Designing a minibinder against a DUF4265 domain

How can a small helical protein grip a surface that mixes oily and charged chemistry? This site on a DUF4265 domain-containing protein from Micromonosporaceae combines hydrophobic and aromatic side chains with exposed loop backbone and charges of both signs. A binder has to cover the nonpolar parts without stranding polar groups away from water. All structures and binding outcomes here are computed, and none has been measured.

Target sequence: MTEPTYVVHSEPAGWPAPLRKAYVSVEHKLPGHVEELWLSDLGEGLARIVCVPFWTDGLARHDVVALDPAGGPIRVHERSGHRVLRVLFTPTAPTGLTEALVPVAEFDGIPHEHWGDRFIVFDIAPSTDPQGLVYSLDKLKAEGHLFWEWGD

Starting binder, 91 residues: PEDEAEEAAELRAAFRATVARAFELVDEAEEDEEAVDEEALAEARELRERAYELAQRIHELGGLDEELIDEHLEMSFLLNSFESKQRRRAR

Predicted structure:
Amino acid sequence: MTEPTYVVHSEPAGWPAPLRKAYVSVEHKLPGHVEELWLSDLGEGLARIVCVPFWTDGLARHDVVALDPAGGPIRVHERSGHRVLRVLFTPTAPTGLTEALVPVAEFDGIPHEHWGDRFIVFDIAPSTDPQGLVYSLDKLKAEGHLFWEWGD
Amino acid sequence: PEDEAEEAAELRAAFRATVARAFELVDEAEEDEEAVDEEALAEARELRERAYELAQRIHELGGLDEELIDEHLEMSFLLNSFESKQRRRAR
């Protein structure tokens, strides 16, 4: 039997310990993979997502999810309004594009997480206008340096 | 074990052909920006399903590697972008 490969996030800082984990299959995106999400317990069977999901569709940072006491799938209880913007650099992209792109996002207060060398997710709060970031992404995509998509 | 290795190699070749066809399809269809190409959309959905099924079979044989995963990811992004563009043209 083949064991799944886990997509993991660094443990988020600034939340009451201990954080807990949820596991979501992402095989339609990454064959053989399961994403490990960090949750902050809210009590009453509820938890807040405290990482920026890489591959799990329909979930975003700060969403509140209902936990299944029997260990079944988590379910969305309340959406935060955050969206995830996914970026995959092509293998031939010039080195340093990540370093150039991150300051554009940081200027607008947009957090990010990396997965591997070529993949970034951006956490777009409902009050944030991502237009500047999207403009930069579309330019780089037109040059053949990356793909991007919304995670919802 | 010899049959498994041969099967995995055949599945890998089919997977790569599927990915290659997806890139070719998008290049061909993007040359005509004015009309929704329903045949291309149908083929894109078929290619997505085929790639997923091949990757699952390869995974069962223990054949997944970083290169296959990268190829699948790039195809997924490519096809998602293509389908989104086609939907906007329909408006």

In the starting model, the binder's second helix meets the target loop from E27 to G32. Its third helix runs from that loop across target W55, the strand residues L88 and F147 to E149, and the charged R118 and K141. Each step edits the binder and is compared with the working design, the best so far.

1. F77→K + N80→H is predicted to weaken binding. In the third helix, F77 lay against a largely hydrophobic target patch including W55, L88 and F147, while N80 hydrogen-bonded to target E149. The binder now docks differently, with K77 on target L97 and H80 on target T95 and G96. A charged lysine probably suits the original patch poorly, though the lost hydrogen bond may matter too. The starting design stays.

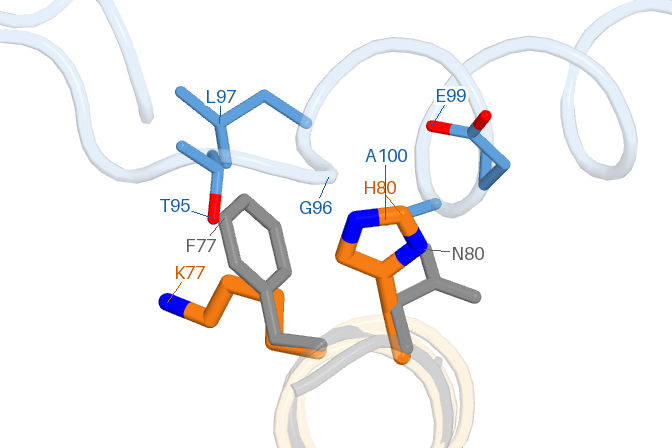
F77→K + N80→H near target T95, G96 and L97, with the old binder laid onto the new pose, old side chains gray, new ones orange and target residues blue. In every panel, a dashed line is a polar contact in that particular model; the text counts only contacts that most of the models share.

2. With S76→R + F77→I, predicted affinity is higher. Serine only grazed target K29, whereas the longer arginine lies against it. Isoleucine keeps target F147, W148 and E149 but reaches less of the patch than phenylalanine did. Better loop contact or a more comfortable hydrophobic fit could explain the gain, and the pair does not separate them. Both edits enter the working design.

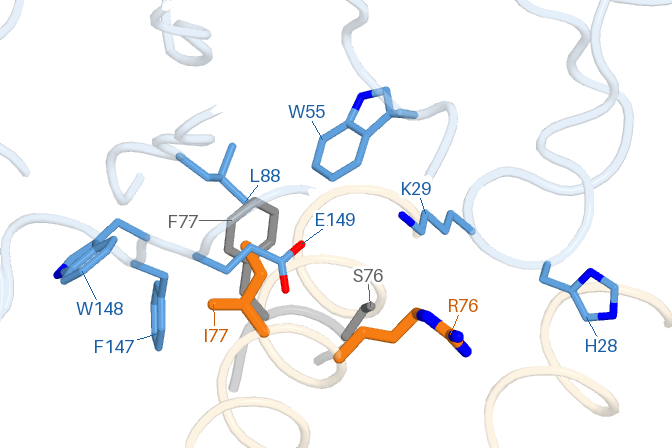
S76→R + F77→I beside target K29, F147, W148 and E149.

3. Y52→L + H59→Y leaves computed binding about the same. On the second helix, leucine keeps tyrosine's contact with target H28 but loses E27. Y59 covers target P31 and G32, as histidine did. Either both edits matter little or their effects cancel. Neither is kept.

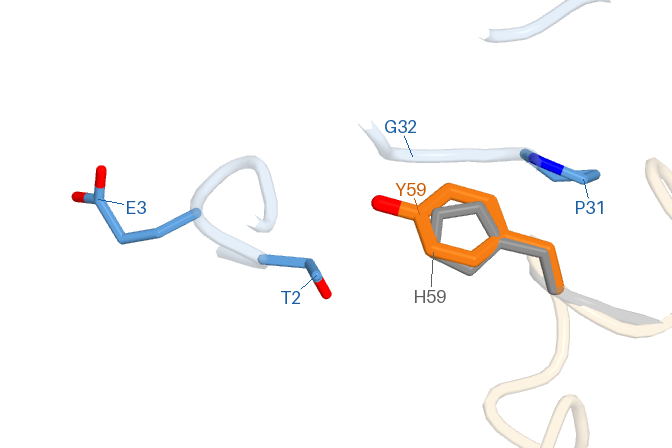
H59→Y near target P31 and G32.

4. R76→N + I77→V ranks far worse, and the model finds no reliable placement for the binder. Both side chains shrink, plausibly drawing back from target K29 and from the F147 to E149 strand at once. The working design is unchanged.

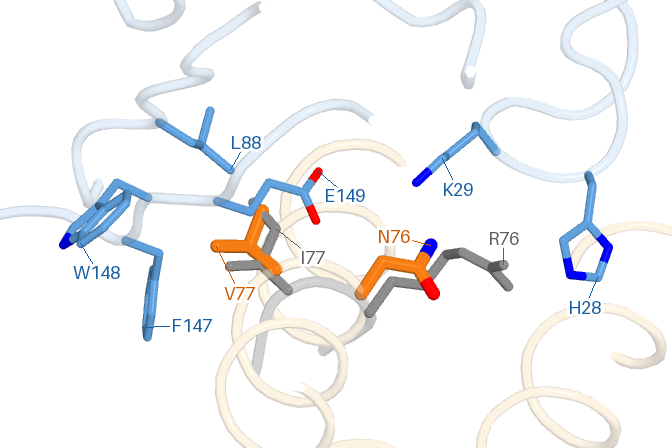
R76→N + I77→V with target K29, F147, W148 and E149.

5. Computed binding drops sharply with E74→S + R76→F. E74 rested on target F147, which serine may be too short to reach, and a rigid ring replaces the flexible arginine beside target K29. These explanations are tentative because no dependable complex emerges. The pair is dropped.

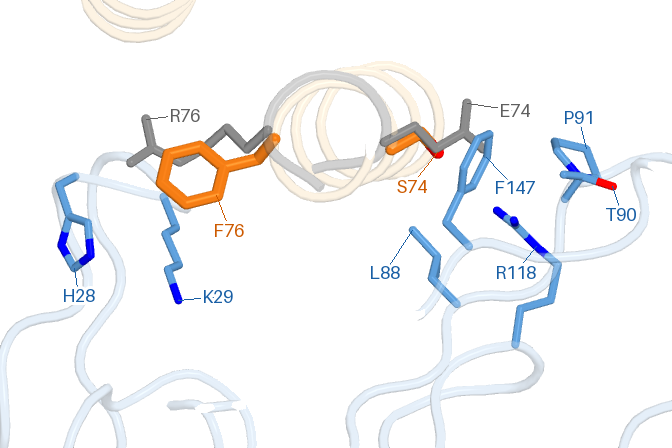
E74→S + R76→F near target K29, R118 and F147.

6. L64→S + L73→F gives much lower predicted affinity. L64, in a binder loop, touched target P31, while L73 nestled against target K29, L30 and W55. The docking becomes uncertain, perhaps because serine gives up nonpolar cover or because phenylalanine fits leucine's space badly. Both leucines stay.

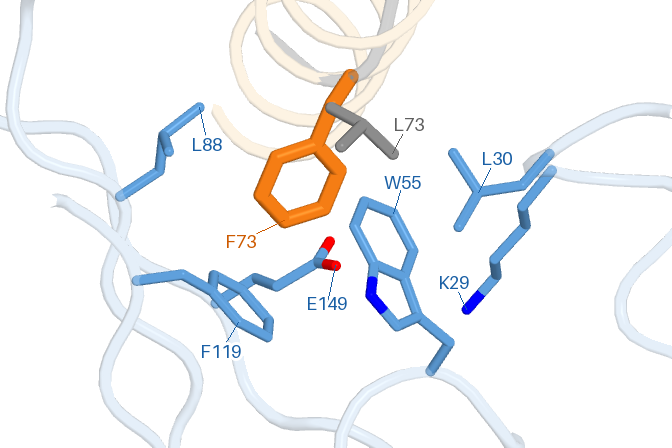
L73→F among target K29, L30 and W55.

7. H59→F + I77→E ranks much worse and yields no trustworthy pose. Phenylalanine resembles the tyrosine tried in step 3, so suspicion falls mainly on glutamate. It would bring a negative charge to target F147 and W148, close to the acidic E149. Neither edit is adopted.

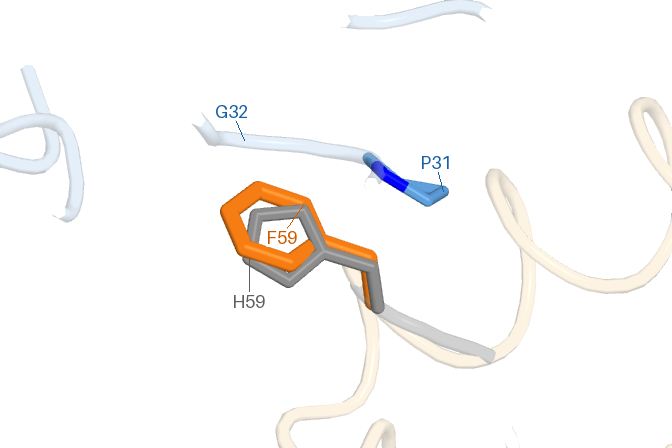
H59→F near target P31 and G32, with the variant laid onto the earlier design's pose.

8. For D70→Q + L73→Y, computed binding goes down. Q70 trades a salt bridge with target R118 for hydrogen bonds to that residue and the target F89 backbone. Y73 reaches target L88 and W115 and hydrogen-bonds to H33, but both it and binder H72 lose their packing against target K29. The new contacts may not repay what is displaced, so a longer contact list need not mean a better design. The edits are discarded.

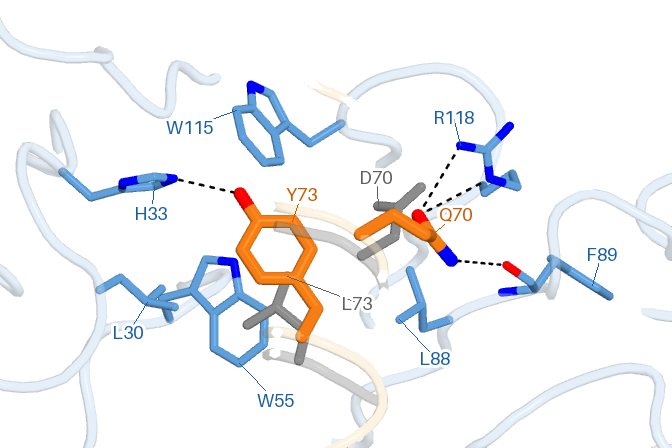
D70→Q + L73→Y with target H33, F89, W115 and R118.

9. I69→V + H72→F is predicted to weaken binding greatly. I69 touched target L30, and H72 hydrogen-bonded to the backbone of target K29. Phenylalanine's ring cannot make that bond, which may be why the binder has no well-defined position. The working design stands.

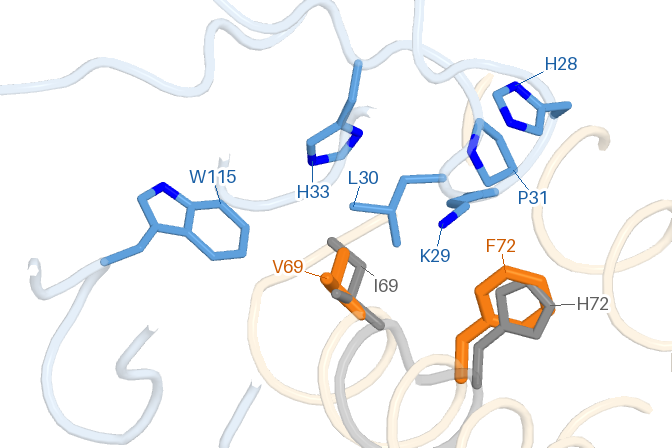
I69→V + H72→F beside target K29, L30 and P31.

10. Predicted affinity is far lower for A55→G + H72→F, again without a credible complex. Binder A55 only brushed target P31, although glycine could loosen the second helix. The shared H72→F makes the lost backbone hydrogen bond a stronger suspect, but it is never tested alone. Both edits are set aside.

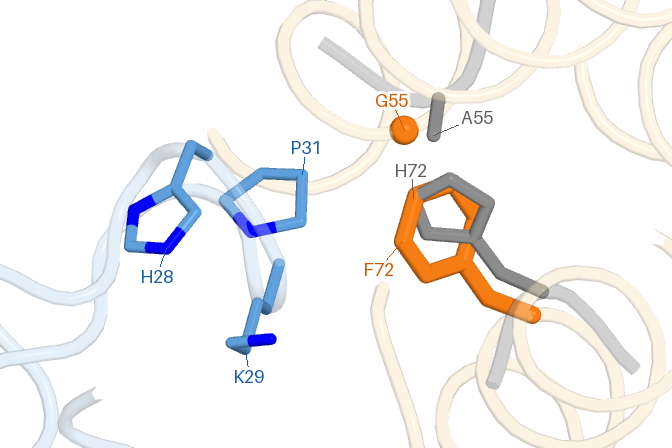
A55→G + H72→F near target H28, K29 and P31.

11. H59→Y + R76→S ranks worse. Y59 covers target P31 and G32 and also reaches T2, while the restored serine hardly meets target K29. Since Y59 was tolerated in step 3, the likelier cost is losing arginine's reach. The pair is not retained.

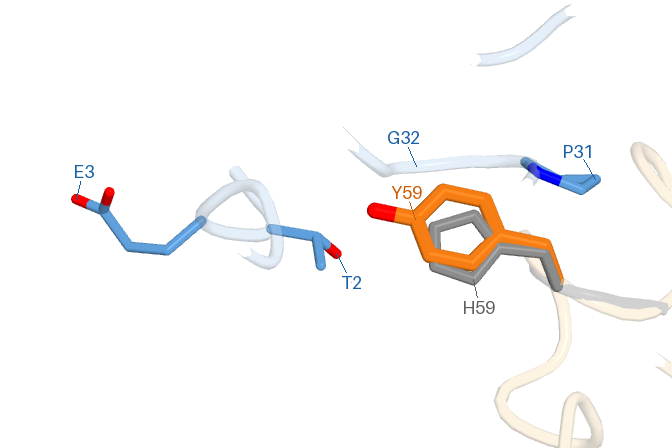
H59→Y with target T2, P31 and G32.

12. L73→I + R76→V sends computed binding steeply down, leaving the pose unresolved. Both old residues contacted target K29. Both replacements branch next to the backbone, which changes their reach and is less favorable in a helix. The working design keeps L73 and R76.

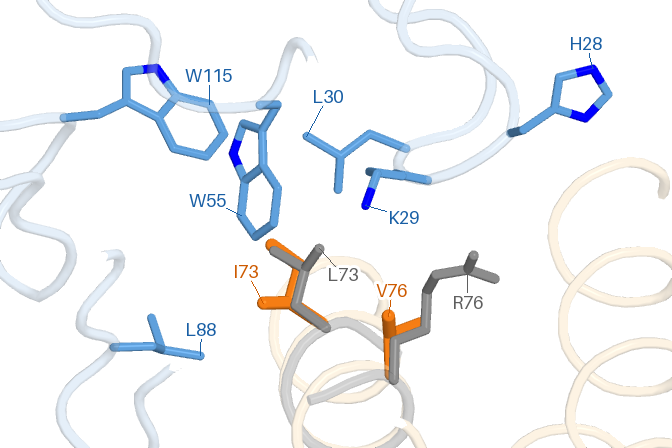
L73→I + R76→V near target K29, L30 and W55.

13. With Y52→N + L73→I, the design ranks far worse and cannot be docked with confidence. Asparagine removes the ring that lay on target E27 and H28. The recurrence of L73→I suggests that leucine's shape matters against target L30 and W55, beyond its hydrophobicity. Neither edit carries forward.

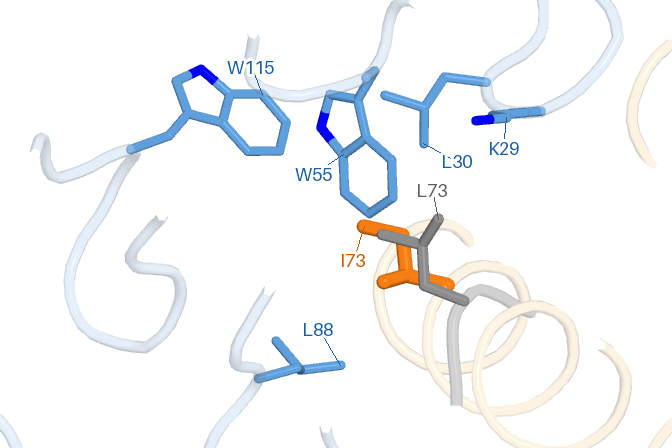
L73→I beside target K29, L30 and W55.

14. H59→Y + D70→Y is predicted to strengthen binding. Y59 retains target P31 and G32. Y70 gives up the salt bridge to lie against target R118 and L88, and binder R76 gains contact with target H28. An aromatic face suits both arginine's flat charged group and a nonpolar leucine. Y59 brought no net gain in earlier pairings, so Y70 is the likelier contributor, though it is not isolated. Both join the working design.

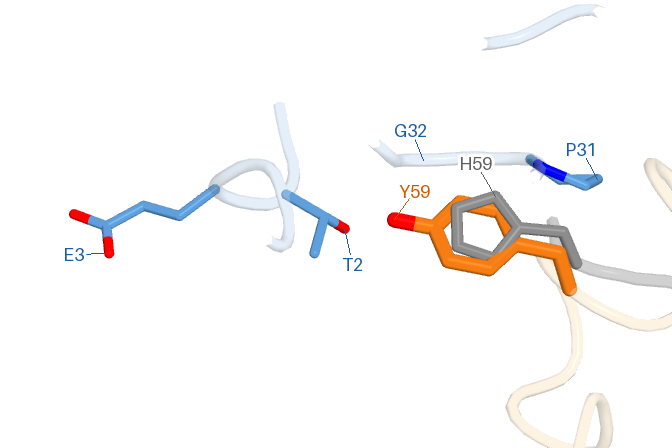
H59→Y next to target P31 and G32.

15. Y52→H + Y59→Q lowers predicted affinity. H52 adds a hydrogen bond to the target H28 backbone, but Q59 keeps only P31 of its two target partners. Binder H72, L73 and R76 also lose packing against the target loop, suggesting a looser fit overall. Both tyrosines remain.

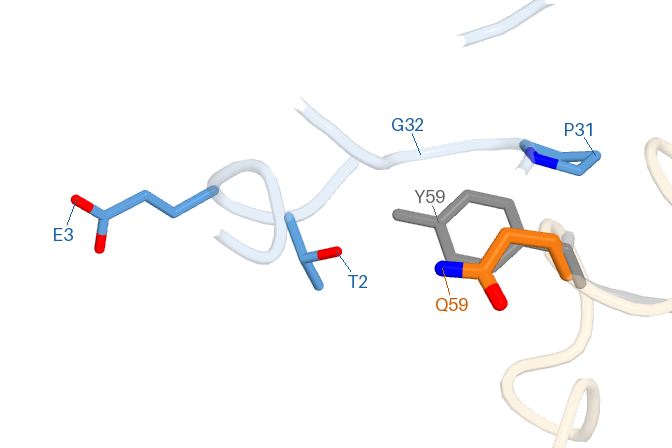
Y59→Q near target P31 and G32.

16. Computed binding falls a long way with A55→F + Y70→E, and no convincing pose remains. Glutamate could pair with target R118, but it removes the ring covering target L88. Phenylalanine may also crowd target P31, where alanine only just touched. The working design does not change.

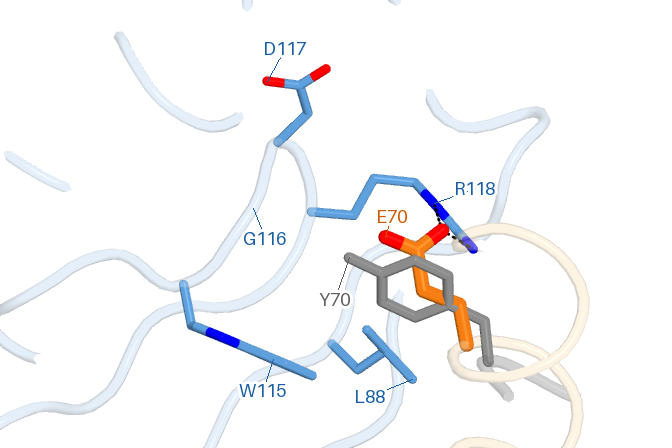
Y70→E with target L88, W115 and R118.

17. I69→P + Y70→W ranks far worse. Tryptophan keeps target L88 and R118 and adds W115 and F119, but proline nearly loses target L30. Hydrogen bonds from binder Q56 to target E27 and from binder R76 to the target H28 backbone disappear. Proline may distort the third helix, or the larger ring may shift it. The pair is left behind.

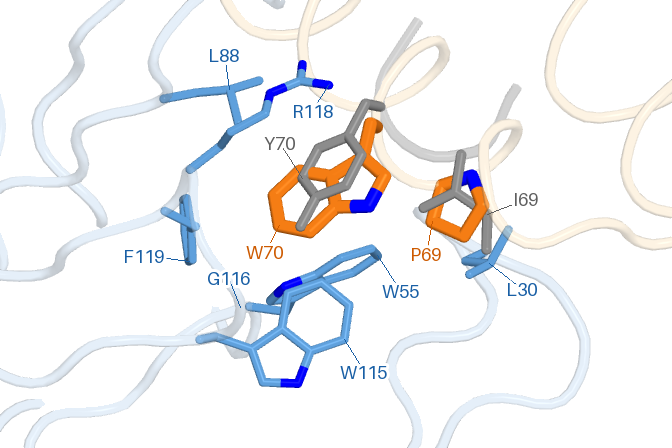
I69→P + Y70→W among target L30, L88, W115 and R118.

18. For L78→D + L79→V, computed binding goes up. L78 made only glancing contact with target F147, whereas aspartate rests against it and forms a salt bridge with target K141. Position 79 has no lasting target contact before or after. The new charge pair is the natural explanation, though valine could act through the binder's own structure. Both edits are kept.

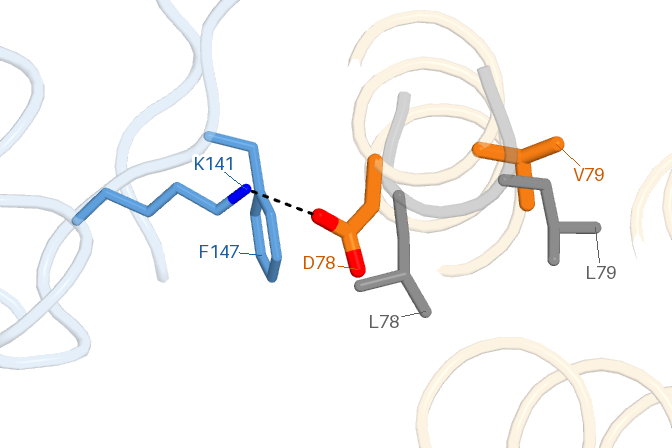
L78→D + L79→V near target K141 and F147.

The design from step 18 is the best overall. It carries H59→Y + D70→Y + S76→R + F77→I + L78→D + L79→V, ranks far better than the start and has a confidently predicted interface.

Final binder: PEDEAEEAAELRAAFRATVARAFELVDEAEEDEEAVDEEALAEARELRERAYELAQRIYELGGLDEELIYEHLEMRIDVNSFESKQRRRAR

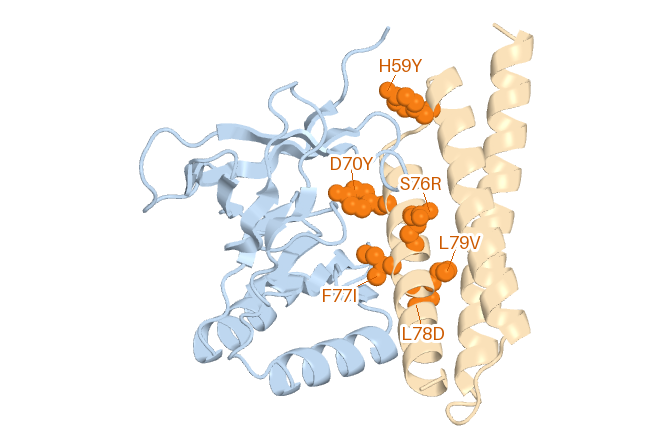
The whole final complex, with the target pale blue, the binder pale orange and side chains that differ from the start as orange spheres.

Because edits came in pairs, preferences at single positions are inferences. The predictions favor a nonpolar center on the binder's third helix: leucine at 73 against target L30 and W55, and isoleucine at 77 against target L88, F147 and W148. Beside it, they favor tyrosine at 70 across target L88 and R118.

Along the target loop, the favored binder has histidine at 72 and arginine at 76, which hydrogen-bond to the backbone. Binder Y52, Y59 and L64 cover the loop, and Q56 bonds to target E27. Elsewhere, binder E74 pairs with target R118, D78 with target K141, and N80 hydrogen-bonds to target E149.

The predictions argue against charge at binder position 77, aromatic or beta-branched replacements at 73, replacing arginine at 76, a nonpolar ring at 72 and proline at 69. They favor a snug hydrophobic center bordered by matched polar partners, and added bulk only where it leaves the hold on the target loop intact.